The target is a DUF3601 domain-containing protein from Alphaproteobacteria.

Target sequence: MNQAWPATPFAHLVPERNYVVIRAFRDYDGADHPIGESWTFIGSSFLPYDDGLSLFAVIHGQRHQVRMQWRDEEQGPIIDNLSAYLQPKK

Starting nanobody, numbered sequentially along the chain: EVQLVESGGGLVQPGGSLRLSCAASGYIFGIELEGWYRQAPGKGREFVAAINNGGILYYADSVKGRFTISRDNSKNTVYLQMNSLRAEDTAVYYCAAYRLSGNPRRYWGQGTQVTVSS

In silico complex, binder last:
Amino acid sequence: MNQAWPATPFAHLVPERNYVVIRAFRDYDGADHPIGESWTFIGSSFLPYDDGLSLFAVIHGQRHQVRMQWRDEEQGPIIDNLSAYLQPKK
Amino acid sequence: EVQLVESGGGLVQPGGSLRLSCAASGYIFGIELEGWYRQAPGKGREFVAAINNGGILYYADSVKGRFTISRDNSKNTVYLQMNSLRAEDTAVYYCAAYRLSGNPRRYWGQGTQVTVSS
């Protein structure tokens, strides 16, 4: 269950910093991330085999892997403009 | 604002070799992964090989042991040495570069044709 997740930044996201969703989106697994959802960012992983981006964060007190596929027909438009979806929280 | 220019494609016999080059220019700050994808007629684009800025290499299982990716940082150029070529390697090969920090972005070259035929 627990695994070592890399503390690798992605885009504007820095490990151990807090963010809030300011524009709703749906991830690769079909989960919704509504406006107001709070993240404590843990880190990221990008694997080129299937253009798979994972964002690891604590959401609602639980560790989550938010998966996105960096393709135009998938979550590419979200990834390409990630700051419009997630912004720093005080 | 990153331009990728591929070269080195062509027609080669089975068992032969080709070396692809991808020269990157423009604002390359934040590019952390560079690599190659290929697309055969009637098929989806598939991953071939990549190298990250720390020197970690990634290969698709179908090319391991036959293809080698490398980078010359002084020329901002990534190479794909393709040995023991097979008919199933026939495809358009695309260079790709990924900016992962700042504004994330994917960059693609124009593609270069590789044809393996007797």

All structures and binding changes described here are computed predictions, not experimental observations.

## Mutant 1

Q: How does Arg106Lys, in the binder's CDR3, compare with the starting design?

A: It ranks about the same, so the starting design remains the incumbent, the best so far. Arginine packs against target Trp70, hydrogen-bonds to its backbone and forms salt bridges with target Asp72 and Asp80. Lysine keeps the Trp70 contacts but pairs with target Asp51 instead. Either long, positive side chain seems to suit this acidic neighborhood.

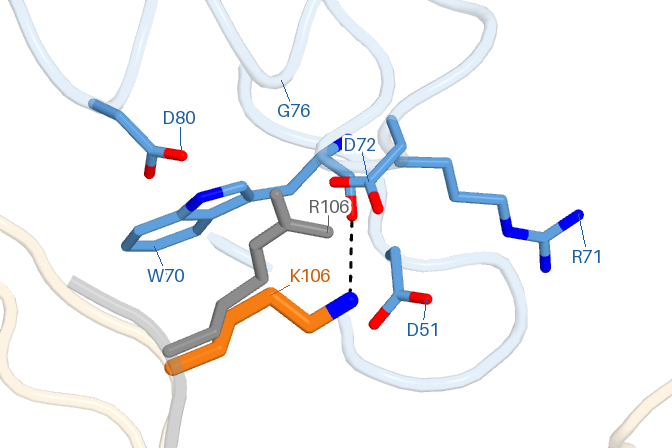
Arg106Lys near target Asp51, Trp70, Asp72 and Asp80, with the old side chain gray, the new one orange and target residues blue. In every panel, a dashed line is a polar contact in that particular model; some don't hold up in repeat predictions, and the text doesn't count them.

## Mutant 2

Q: What does Leu100Phe do in CDR3?

A: It brings a predicted gain and becomes the incumbent. Leucine packs against target Phe10 and Trp70, while its backbone hydrogen-bonds to that of target Ala11. Phenylalanine preserves all this and also reaches target Phe46, so the larger ring probably fills this aromatic patch more completely.

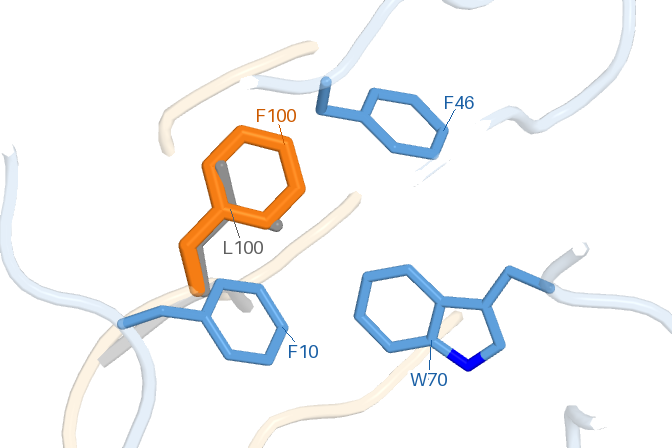
Leu100Phe with target Phe10, Phe46 and Trp70.

## Mutant 3

Q: With Phe100 in place, how does the binder respond to Arg106Glu?

A: The predicted loss is large, and Arg106 stays. In the incumbent, arginine contacts target Trp70 and pairs with target Asp72. The mutant has no reliably modelled pose, but placing a negative charge near the target's aspartates plausibly turns attraction into repulsion.

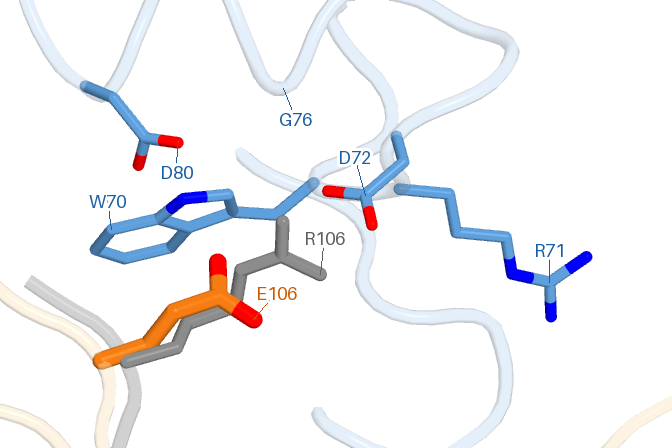
Arg106Glu laid onto the earlier design's pose, near target Trp70, Asp72 and Asp80.

## Mutant 4

Q: What follows from Ser101Leu in CDR3?

A: This mutant ranks higher, and Leu101 joins Phe100 in the incumbent. The small, polar serine only grazes target Ala11, whereas leucine packs against target Pro9. Covering the proline's nonpolar ring likely extends the hydrophobic interface.

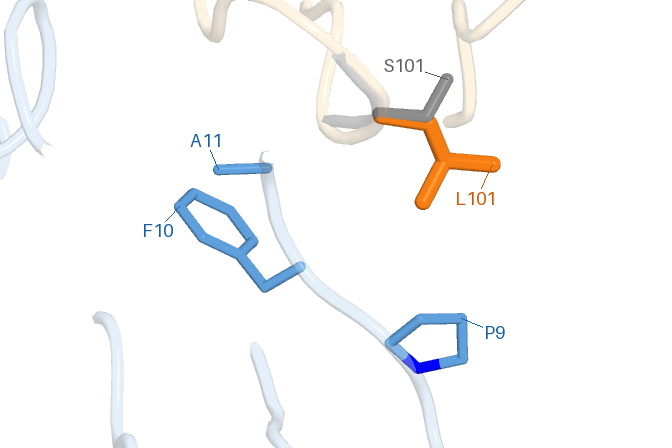
Ser101Leu with target Pro9, Phe10 and Ala11.

## Mutant 5

Q: How does Arg99Trp, also in CDR3, fare?

A: It is predicted to be harmless but no help, and is not kept. Arginine and tryptophan alike barely brush target Trp70. A large aromatic ring apparently offers little when it has almost nothing to pack against.

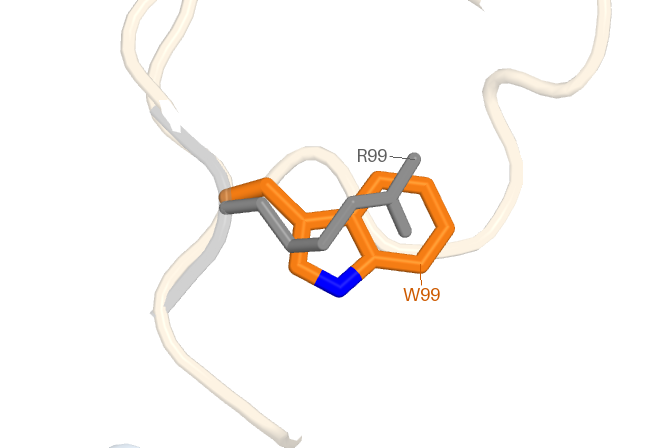
Arg99Trp, with no target residue close enough to be drawn.

## Mutant 6

Q: What is the effect of Pro104Ile in CDR3?

A: It ranks far lower, so proline stays. Both residues pack against target Phe10, Ala11, Trp70 and Ile79, and the contacts therefore do not explain the drop. Proline restricts its own backbone, and may hold the loop in a shape that the branched isoleucine supports poorly.

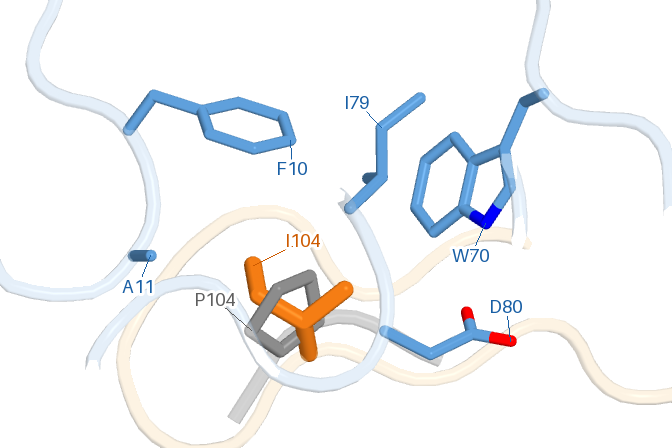
Pro104Ile with target Phe10, Ala11, Trp70 and Ile79.

## Mutant 7

Q: Where does Tyr59Thr, in CDR2, rank?

A: It ranks level with the incumbent, which is retained. Tyrosine has only glancing contact with target Tyr49, as does threonine, so removing the ring seems to cost the interface little.

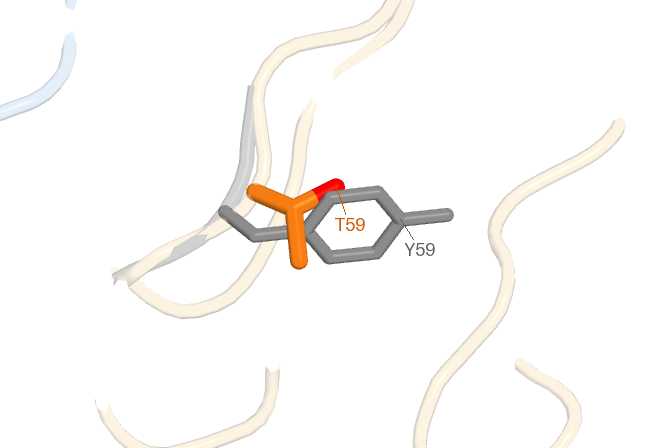
Tyr59Thr, with no target residue near enough to be shown.

## Mutant 8

Q: What about Tyr58Val, the neighboring CDR2 position?

A: The mutation is predicted to be harmful and is dropped. Tyr58 packs against target Pro48 and Tyr49, while valine, probably too short, makes no lasting target contact. Binder Ala50 also loses its packing against Pro48. Binder Tyr37 gains a hydrogen bond to the Pro48 backbone, which apparently does not compensate.

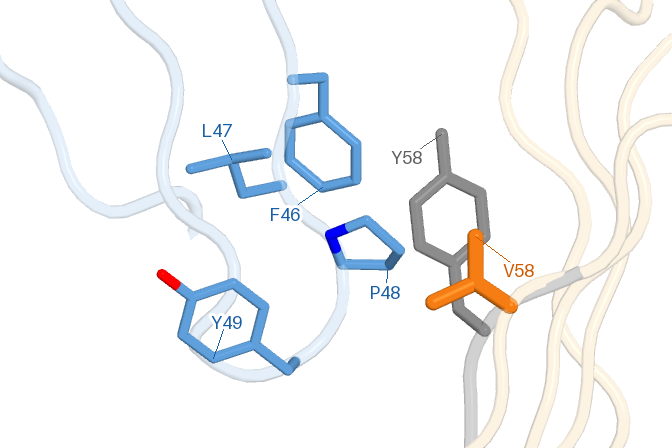
Tyr58Val with target Pro48 and Tyr49.

## Mutant 9

Q: How does Pro104Tyr compare with the incumbent?

A: It gives a predicted loss and is set aside. Tyrosine keeps proline's packing partners, adds target Asp80 and hydrogen-bonds to the backbones of target Ile79, Asp80 and Leu82. Binder Leu101 also gains packing against target Phe10, but binder Tyr98 loses its hydrogen bond to target Asp51. The additions may not repay that bond and the loss of proline's compact, rigid ring.

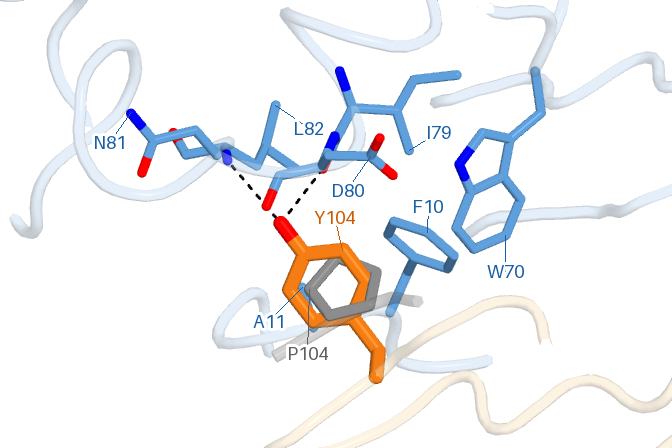
Pro104Tyr with target Phe10, Trp70, Ile79, Asp80 and Leu82.

## Mutant 10

Q: What happens with Tyr58Pro in CDR2?

A: The mutant ranks lower, and Tyr58 remains. Like valine, proline fails to maintain contact with the target. The shared result suggests that what matters is tyrosine's broad ring reaching target Pro48 and Tyr49.

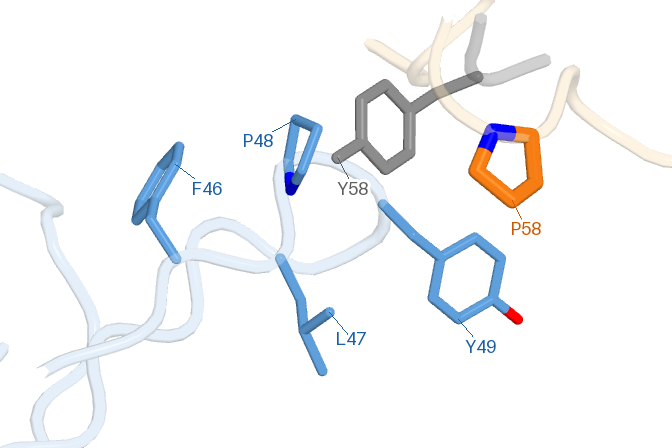
Tyr58Pro with target Pro48 and Tyr49.

## Mutant 11

Q: What does Pro104Trp do to the ranking?

A: A large predicted loss leaves the incumbent in place. No dependable pose emerges, so the new contacts are unknown. Tryptophan may be too bulky for proline's seat among target Phe10, Ala11, Trp70 and Ile79, and it also removes the backbone restraint.

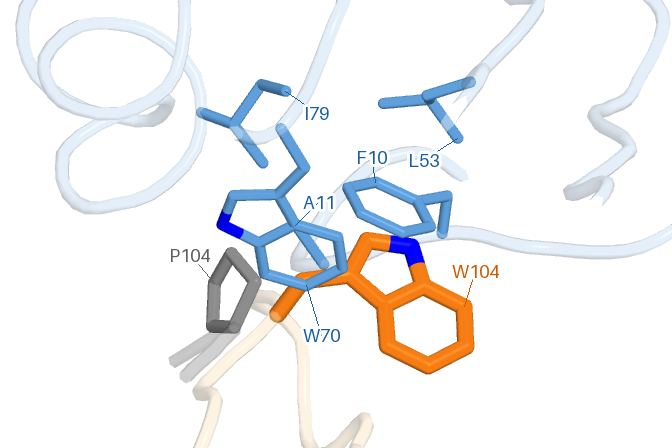
Pro104Trp laid onto the earlier design's pose, among target Phe10, Ala11, Trp70 and Ile79.

## Mutant 12

Q: How does the binder fare with Pro104Phe?

A: It ranks much lower and is not adopted. Phenylalanine keeps proline's partners and adds target Asp80, but binder Tyr98 loses its hydrogen bond to target Asp51, and binder Arg106 its salt bridge with target Asp72. The ring may disturb the surrounding loop. It also lacks the hydrogen bonds that tyrosine makes to the target backbone, which could explain why tyrosine's predicted loss is smaller.

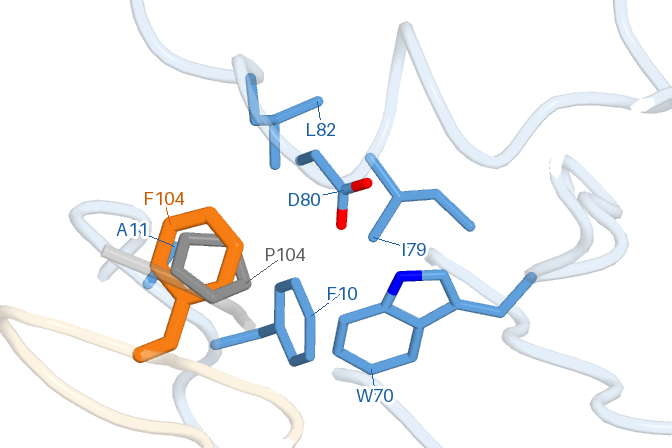
Pro104Phe with target Phe10, Trp70, Ile79 and Asp80.

## Mutant 13

Q: What comes of Gly102Trp in CDR3?

A: The ranking is essentially unchanged, and glycine is kept. Its backbone hydrogen-bonds to the backbone of target Ala11. Tryptophan retains that bond and adds packing against target His12, a contact that appears to contribute little.

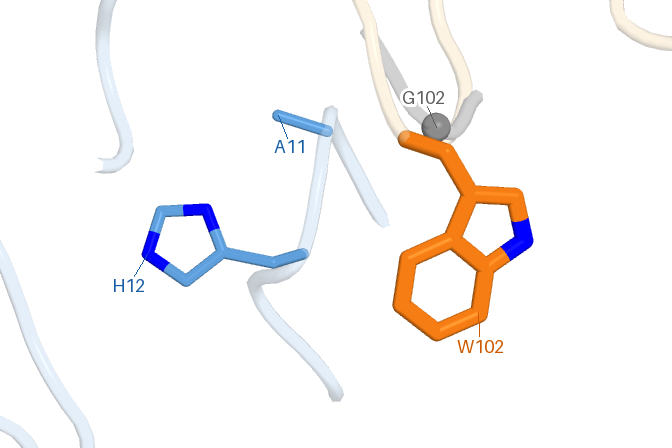
Gly102Trp with target Ala11 and His12.

## Mutant 14

Q: And Gly102Glu, at the same position?

A: The prediction is neutral, so the incumbent stands. Glutamate preserves the backbone bond to target Ala11 and adds no contact. A negative charge seems tolerated here, unlike at binder position 106.

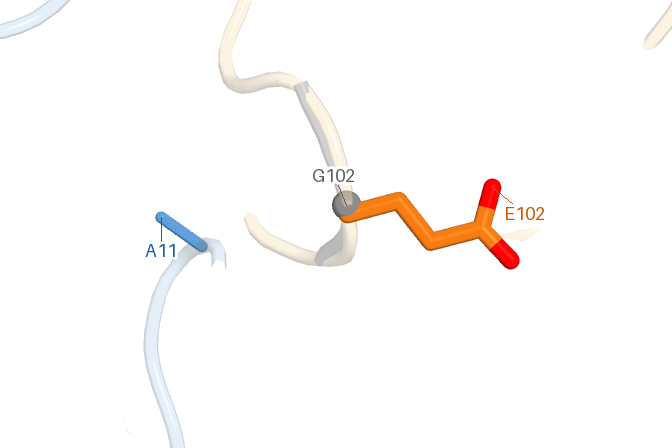
Gly102Glu with target Ala11.

## Mutant 15

Q: What is the outcome of Arg106Gly?

A: It is predicted to be very harmful and is discarded. The mutant cannot be placed on the target with confidence. Glycine has no side chain to pack against target Trp70 or pair with target Asp72, and may also loosen the loop. Evidently, charge reversal is not needed for a large predicted loss here.

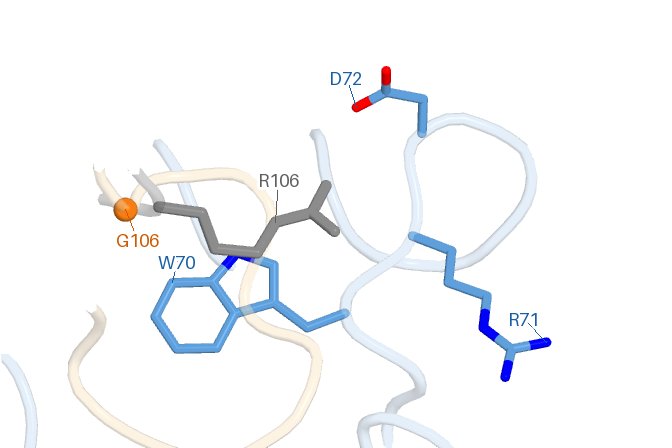
Arg106Gly laid onto the earlier design's pose, near target Trp70, Arg71 and Asp72.

## Mutant 16

Q: How does Gly102Val rank?

A: It ranks alongside the incumbent and is not carried forward. The backbone bond to target Ala11 persists, as it does with tryptophan and glutamate. This position appears to work through its main chain, whichever of these side chains it carries.

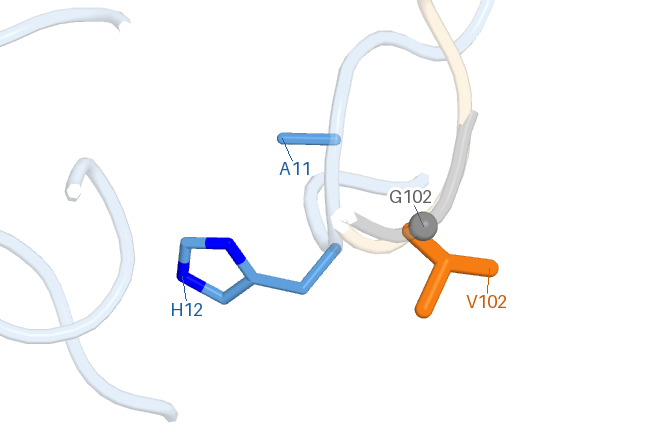
Gly102Val with target Ala11 and His12.

## Mutant 17

Q: What results from Arg106Ser?

A: There is a predicted loss, and arginine is retained. Serine hardly reaches target Trp70, giving up the packing, the hydrogen bond and the salt bridge to target Asp72. Elsewhere, binder Tyr37 gains a hydrogen bond to the backbone of target Pro48, and binder Arg45 pairs with target Asp51 but approaches the like-charged target Arg71. These shifts seem unable to replace a long, positive side chain.

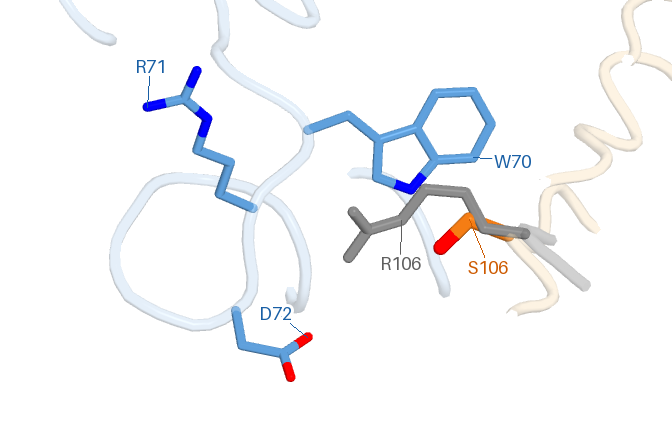
Arg106Ser with target Trp70, Arg71 and Asp72.

## The resulting design

The best design overall carries Leu100Phe and Ser101Leu. It ranks higher than the start, and its interface is predicted with confidence.

Final sequence: EVQLVESGGGLVQPGGSLRLSCAASGYIFGIELEGWYRQAPGKGREFVAAINNGGILYYADSVKGRFTISRDNSKNTVYLQMNSLRAEDTAVYYCAAYRFLGNPRRYWGQGTQVTVSS

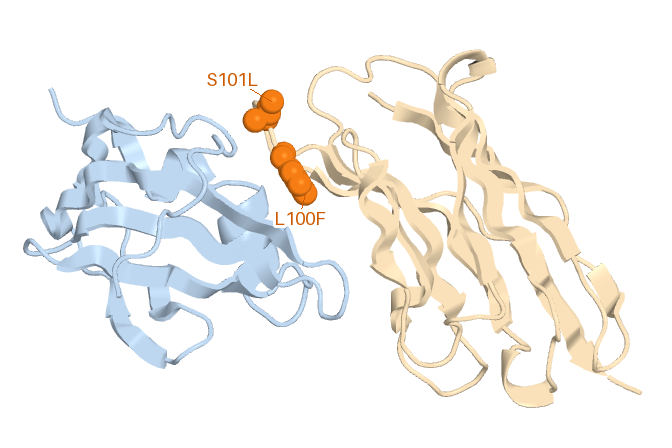
The whole final complex, with the target pale blue, the binder pale orange and the side chains of Leu100Phe and Ser101Leu as orange spheres.

## What the target wants

The predictions favor a binder that covers the target's nonpolar surface while keeping its polar anchors. In CDR3, they favor aromatic Phe100 against target Phe10, Phe46 and Trp70, hydrophobic Leu101 against target Pro9, and compact Pro104 among target Phe10, Ala11, Trp70 and Ile79. Binder position 106 does best with a long, positive side chain: arginine, or lysine as tested in the starting design. In CDR2, Tyr58's ring is preferred against target Pro48 and Tyr49.

Other modelled contacts come from positions that are never mutated, so their preferences are untested. Binder Leu33, Phe47 and Ala50 pack around target Pro48, Tyr98 packs against target Phe46 and Trp70, and Tyr37 and Tyr98 hydrogen-bond to target Asp51.

Binder positions 59, 99 and 102 tolerate the mutations tried without a predicted gain, and the backbones at 100 and 102 bond to target Ala11 throughout their substitutions. The predictions argue against acidic or short residues at 106, valine or proline at 58, and isoleucine or aromatic rings at 104, even when those rings add contacts.